Designing a minibinder against RcsB

The binder covered a largely helical surface of the transcriptional regulatory protein RcsB, where valine, leucine, glycine, alanine and tyrosine along one helix formed a mostly nonpolar patch, bordered by a second helical segment and nearby loops. All structures and effects on binding described here were computed, not measured.

Target sequence: MNTPSAPDNAVSSEPRSPDAVDRPNSRKHLLLSRPPPVIRVAILDDHPVVALGLGAYLDARPGFRVIHQETSARRLLDKLATTPCDIALIDFYLPQEPWDGVNYLRRLRRYHPNLAIITFSAGNRQETQYAAFRAGANGYLAKQWAMLLLPEMIHGVLSKKNPFLSVHEGKIRPVSPRPPHALLTTSEVEVLRHISQGMSVTQIAMRLKRSKKTVSTHKRRAMRKLQLSDDLALALYLREKFAE

Starting binder, 69 residues: MSKTTEERIEETAEENGIDVEKLKSMSLDEREDYLEEKAKEEIKSDPAGAMPYIALWTFVLELKRERAQ

This is the structural model for those sequences.
């Protein structure tokens, strides 16, 4: 007599198969109880030795198969359209690409809503983690941790128990990344606050008794630090962070 | 959290038995070439052993970028 779970294990003498009951009923249940037998991995890094090395590392381990190893963001996007993966490992720094890392991640998420995405880079910068999170990544891993933590990070992200995982004190932890406005100078925050209130650069310059050039410089530097590529992105950011 | 790129290089090399003094004796361009070649060698025979070289190589690229600024 098979008694599958504690809530339903009351002396049921002949229970039905749990698989028959649980099939197609709960996406949450499926994600928690049945990991794929082999995790299909895509890798994007514009340095061939990194993409090849990560690929060889994962393919040497049971439970993983790397099916895309690309140095071109466009080529990976094309290949994912025809041959899907469970998870993509995406280098955040893509200097040779027409898209920055944020815009590429947003495109991936738009075309592949269920794809798990781990972003990685050489550092553990808070603003990079936040940018990746906002763009739809599910995890962030500094490359130095890959030799120790990459398989665990992949499993953690695929469990879907937490919306974003990162490394804190050498351990994988759920994180709610914070916006990087703490890295803005007082002048930069002051300018952005006035923009959020609907003021033009000219109006801010008059109010703060500064030149238009100075105000524009503070705005541009703030946008660079926040990784906001245009005024629309800035407006959306400010609505979330300075609303009311 | 506030570790410099050079500190990350030395720490990673020491933790993985890679000769820190040899790396320090090289210019950044020499380190880049050396580490890339070691990573390529290790990828074929010991992919887990390649990972420290790839990490160090990536840090050297970051250090070069920092100094070019």
């Amino acid at each position: 007599m098979n008694t599958p779970s504690a809530p339903d294990n009351a002396v049921s003498s002949e229970p039905r198969s749990p698989d028959a009951v649980d099939r197609p009923n709960s996406r949450k249940h499926l994600l928690l109880s049945r990991p794929p037998p082999v995790i299909r991995v895509a890798i994007l890094d514009d340095h061939p030795v990194v993409a090849l090395g990560l690929g060889a590392y994962l393919d040497a381990r049971p439970g993983f198969r790397v099916i895309h190893q690309e140095t071109s963001a466009r080529r990976l996007l094309d290949k994912l359209a025809t041959t899907p993966c469970d998870i993509a490992l995406i280098d955040f720094y893509l200097p040779q690409e027409p898209w920055d890392g944020v815009n590429y991640l947003r495109r991936l998420r738009r075309y592949h809503p269920n794809l798990a995405i781990i972003t990685f880079s050489a550092g553990n910068r808070q603003e990079t983690q936040y940018a990746a999170f906002r763009a739809g990544a599910n995890g962030y891993l500094a490359k130095q941790w890959a030799m120790l933590l990459l398989p665990e990070m992949i499993h953690g992200v695929l469990s879907k128990k937490n919306p974003f995982l990162s490394v804190h004190e050498g351990k994988i932890r759920p994180v709610s990344p914070r916006p990087p406005h703490a890295l803005l100078t007082t002048s930069e925050v002051e300018v952005l606050r006035h923009i959020s209130q609907g003021m033009s650069v000219t109006q801010i310059a008059m109010r703060l008794k500064r030149s238009k050039k100075t105000v524009s410089t503070h705005k541009r530097r703030a946008m660079r630090k926040l990784q906001l590529s245009d005024d629309l992105a800035l407006a959306l950011y400010l609505r979330e962070k300075f609303a009311e | 959290m506030s570790k410099t790129t050079e500190e990350r290089i030395e720490e990673t090399a020491e933790e993985n038995g890679i000769d820190v003094e040899k790396l320090k004796s090289m210019s950044l361009d020499e380190r880049e070439d050396y580490l890339e070649e070691k990573a390529k060698e290790e990828i074929k025979s010991d992919p887990a052993g390649a990972m420290p070289y790839i990490a160090l190589w990536t840090f050297v690229l970051e250090l070069k970028r920092e100094r070019a600024q």

In the starting model, the binder's fourth helix supplied most of the interface, with help from E36 and I43 on its third. Each trial altered the best design so far, called the reference, and was compared with it.

In trial 1, the I43S+P47D+M51R variant, the predicted interaction with the target was greatly weakened. In the reference, binder I43 lay against target L52 and G53, binder P47 against target A56 and Y57, and binder M51 among target L54, Y57 and M147. The variant could not be placed reliably. Polar and charged groups are costly to bury on a nonpolar surface, a plausible cause, though no single change could be blamed.

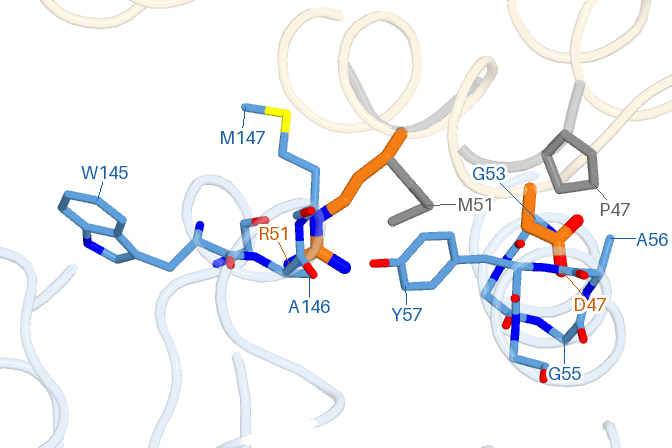
M51R and P47D laid onto the earlier pose near target L54, A56, Y57 and M147, with old side chains gray, new ones orange and target residues blue. Here and below, any dashes link polar atoms that lie close in one sampled model; some don't hold up in repeat predictions, and the text doesn't count them.

Trial 2 put A39E+M51I+A55S on the binder, and predicted affinity fell far below that of the reference. Binder A39 and A55 had only grazed target V49 and Q144, respectively, and no dependable arrangement emerged for the variant. The more polar replacements may have fitted poorly, or isoleucine may have lacked methionine's reach.

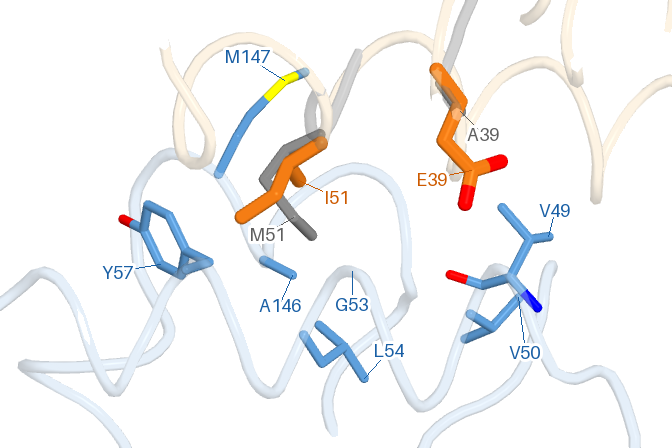
M51I and A39E laid onto the earlier pose near target V49, L54, Y57 and M147.

Applied in trial 3, E36F+P47I+R65H was predicted to be highly detrimental to binding. These changes spanned the interface: binder E36 had met target V49, binder P47 target A56 and Y57, and binder R65 target Y93. The variant's position was uncertain, leaving no new contacts to explain the loss.

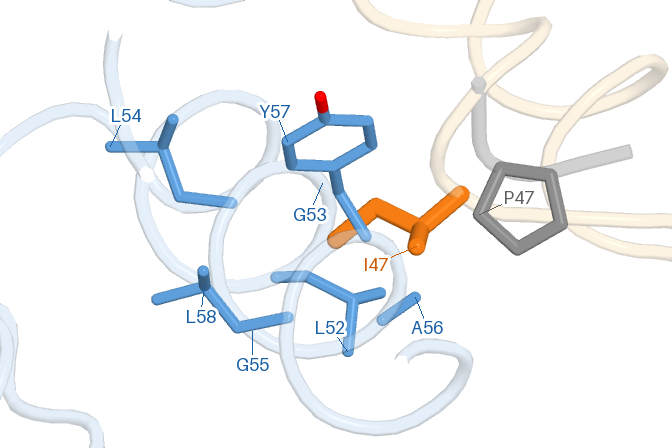
P47I laid onto the earlier pose near target A56 and Y57.

Following R8I+F59L in trial 4, the complex showed improved predicted binding, and this design became the reference. Position 8, on the binder's first helix, brushed target Q144 both before and after, while binder L59 touched Q144 more lightly than the phenylalanine had. The contacts did not explain the gain or show which change mattered.

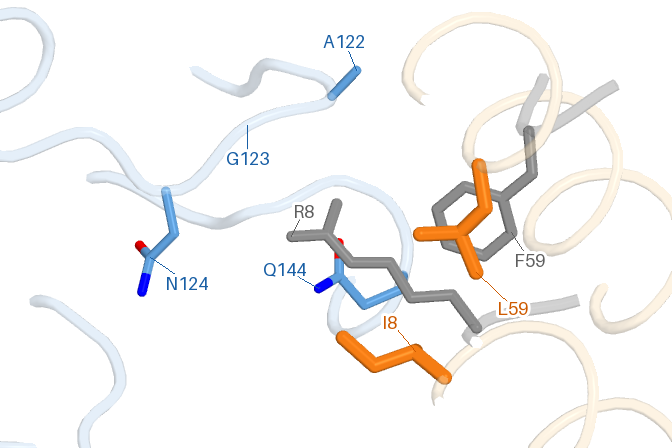
F59L and R8I near target A122, G123 and Q144.

In trial 5, the M51G+I54F+E62G variant, the modelled interaction was much weaker. Binder I54 had rested on target V50 and G53, and binder E62 on target A122. No trustworthy pose remained. Glycine removes a side chain and tends to loosen a helix, while phenylalanine may have been too bulky where the binder approached target G53.

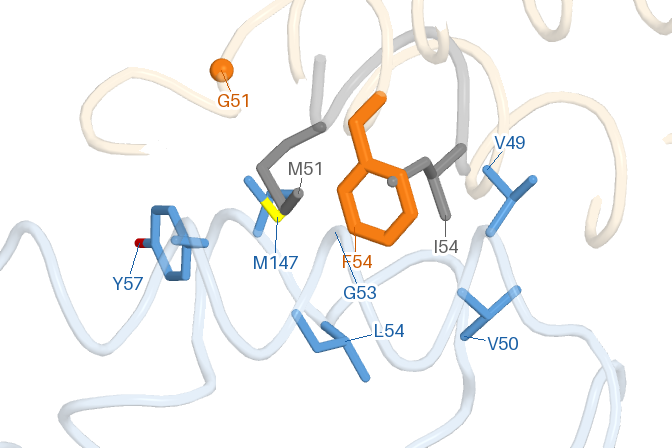
I54F and M51G near target V50, G53, L54, Y57 and M147.

Trial 6 put K40Y on the binder, and predicted affinity increased relative to the reference. The lysine, on the third helix, had scarcely reached target V49. The tyrosine lay against that valine and formed a hydrogen bond to its backbone. A ring that covers nonpolar surface and carries a hydroxyl probably suited this spot on both counts. Y40 was carried forward.

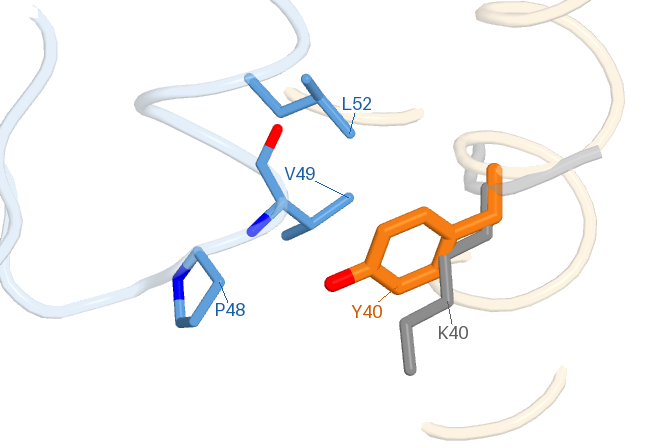
K40Y near target P48, V49 and L52.

Applied in trial 7, M51Y was predicted to be strongly detrimental. The tyrosine kept contact with target M147 but lost target L54 and Y57, and binder A48 also parted from target Y57. This lone change suggested that slender, flexible methionine fitted a space that a rigid ring could not.

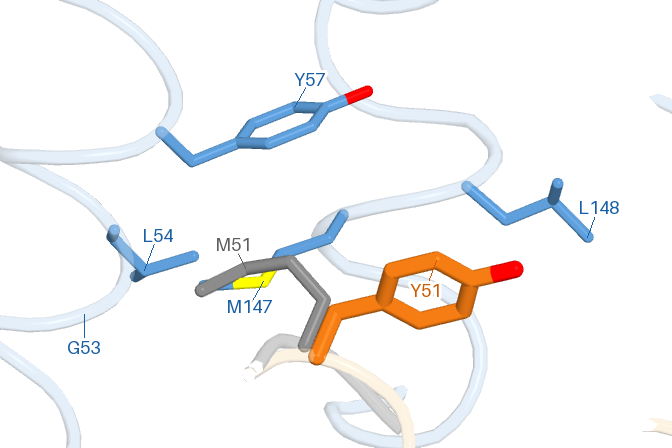
M51Y near target L54, Y57 and M147.

Following A39I+I54Y+A55Y in trial 8, the complex showed severely impaired predicted binding. Binder A39 had skimmed target V49, binder A55 had skimmed target K143 and Q144, and binder I54 had sat over target V50 and G53. Every replacement was larger, so crowding was a reasonable guess, but there was no reliable pose to confirm it.

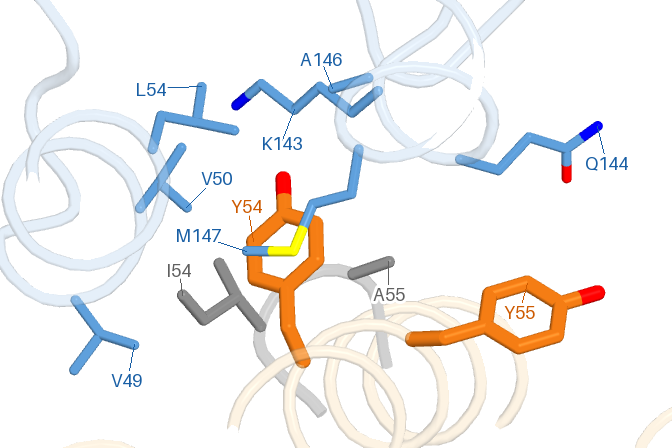
I54Y and A55Y near target V50, K143 and Q144.

In trial 9, the N16V+I43S variant, the computed interaction was sharply weakened, and the binder's placement became uncertain. Binder N16, on the first helix, had no consistent contact with the target, whereas binder I43 covered target L52 and G53. Losing that nonpolar cover was the likelier cause, although N16V could have disturbed the binder's own fold.

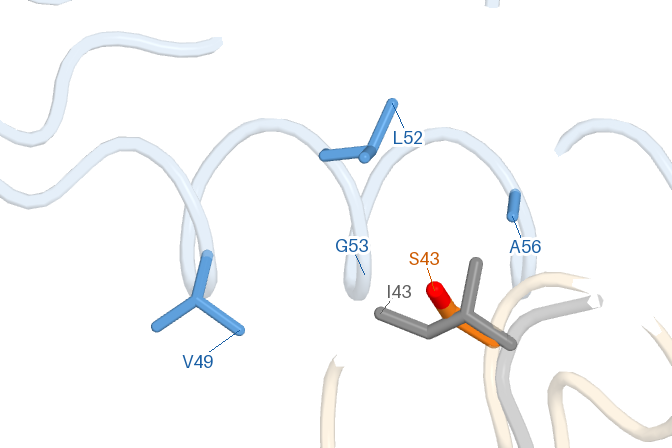
I43S near target L52, G53 and A56.

Trial 10 put W57M on the binder, and predicted affinity roughly matched that of the reference, which was retained. The tryptophan had spread across target H47, V49 and V50, while the methionine held only V49. The large ring's extra coverage apparently added little, a reminder that contacts differ in worth.

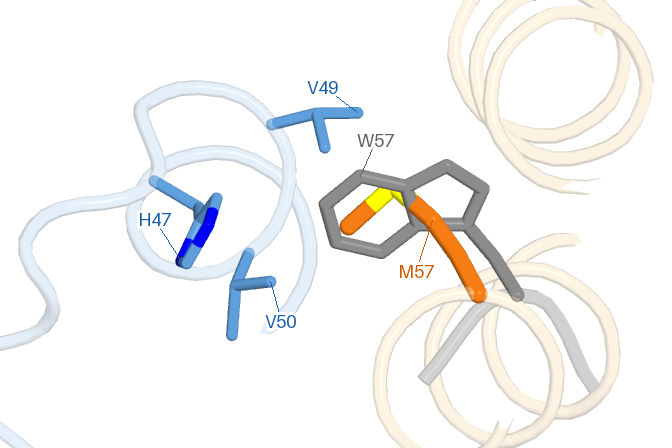
W57M near target H47, V49 and V50.

Applied in trial 11, P47K+M51A was predicted to be very harmful to binding. Binder P47 had lain against target A56, and binder M51 had bridged target L54, Y57 and M147. The variant found no credible position. Alanine was probably too short to make that bridge, and lysine brought a charge to a nonpolar area.

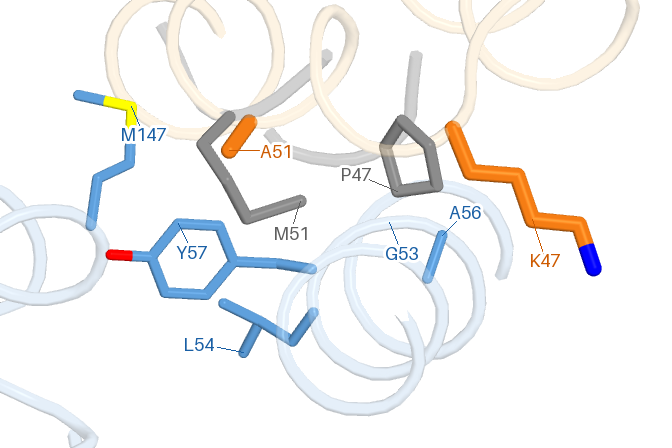
M51A and P47K near target L54, A56, Y57 and M147.

Following Y40D+M51I in trial 12, the complex showed much poorer predicted binding, with no well-defined arrangement. Aspartate lacks the ring that binder Y40 had laid on target V49 and may be too short for its backbone hydrogen bond. Branched isoleucine may also have fitted methionine's site badly, but the two effects could not be separated.

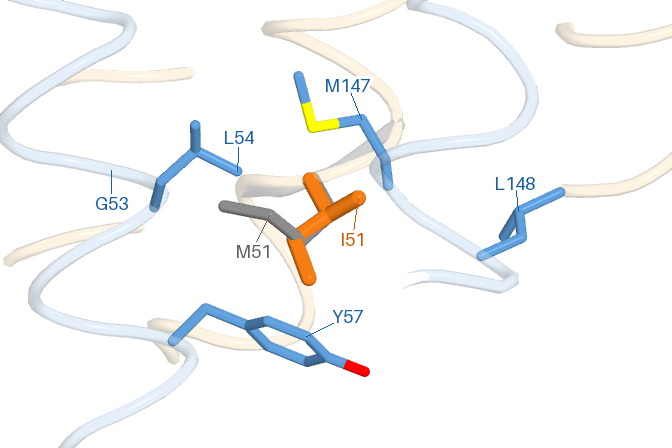
M51I laid onto the earlier pose near target L54, Y57 and M147.

In trial 13, the I8L+I9V+W57Y variant, the predicted interaction was strengthened, and all three changes entered the reference. Binder Y57 kept the tryptophan's contacts with target H47, V49 and V50. Binder I8 had by now settled against target Q144, whereas its replacement only brushed target G123 and Q144. Binder position 9 made no lasting contact in either form. Elsewhere, binder L59 gained a contact with target A122. A subtle repacking may have helped, but no change could be credited alone.

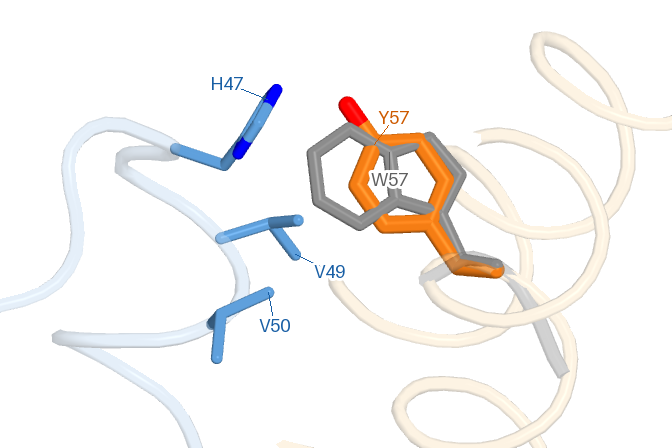
W57Y near target H47, V49 and V50, with the old binder laid onto the new pose.

Trial 14 put S2D+I43A+R65P on the binder, and predicted affinity decreased relative to the reference. Binder position 2, in a loop, had no regular target partner before or after. Alanine at binder position 43 only grazed target L52, G53 and A56, and proline at 65 gave up target Y93. Binder P47 gained target A60, but binder L59 lost target A122. Thinner packing and a proline within the fourth helix were both plausible costs.

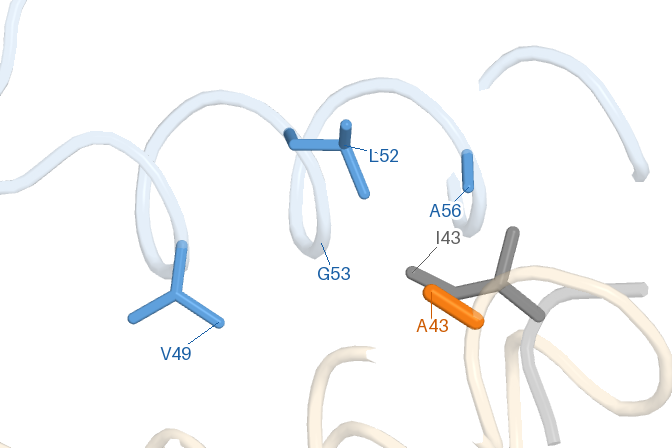
I43A near target L52, G53 and A56.

Applied in trial 15, P47S+R65K+E66P was predicted to be detrimental to binding. Binder S47 kept target A56 but lost target Y57, binder K65 met target Y93 more faintly than arginine had, and binder P66 dropped a marginal contact with target R125. The fourth helix thus seemed to loosen its hold at both ends, perhaps partly because proline interrupts helical hydrogen bonding.

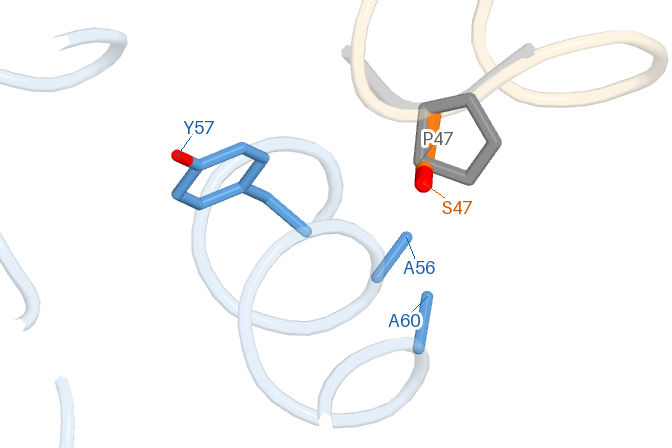
P47S near target A56, Y57 and A60.

Following P52V in trial 16, the complex showed essentially unchanged predicted binding, and the reference stood. Proline and valine on the binder both rested against target M147, suggesting that either compact nonpolar side chain would serve.

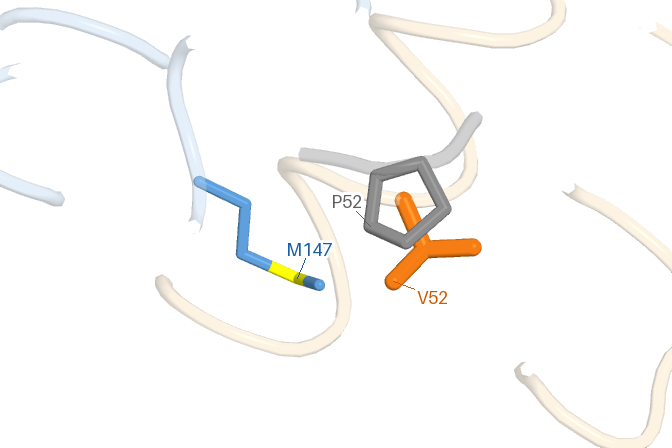
P52V near target M147.

The best design overall came from trial 13. It differed from the start by R8L+I9V+K40Y+W57Y+F59L and was predicted to bind far better, with a confidently modelled interface.

Final binder: MSKTTEELVEETAEENGIDVEKLKSMSLDEREDYLEEKAYEEIKSDPAGAMPYIALYTLVLELKRERAQ

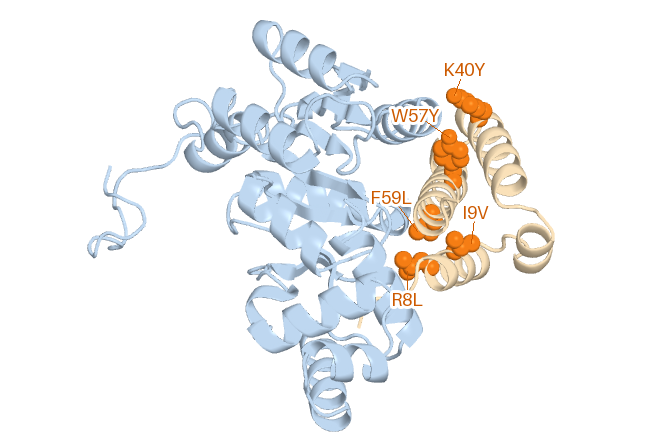
The whole final complex, with the target pale blue, the binder pale orange and side chains that differ from the start as orange spheres.

For this target, the predictions favored close nonpolar packing along the helix running from target V49 to Y57. On the binder, the clearest preferences were flexible methionine at 51, reaching target L54, Y57 and M147, and tyrosine at 40, hydrogen bonded to the backbone of target V49. Combined changes also supported keeping binder I43, P47 and I54 over that helix, and binder R65 against target Y93. Binder position 57 accepted tyrosine, tryptophan or methionine, and 52 accepted proline or valine, while the leucines at 8 and 59 were never tested alone. The predictions disfavored tyrosine at binder position 51 and, less certainly, small or polar residues at 43 and 51, charges at 47, aromatic bulk at 54 and 55, and new glycines or prolines in the fourth helix.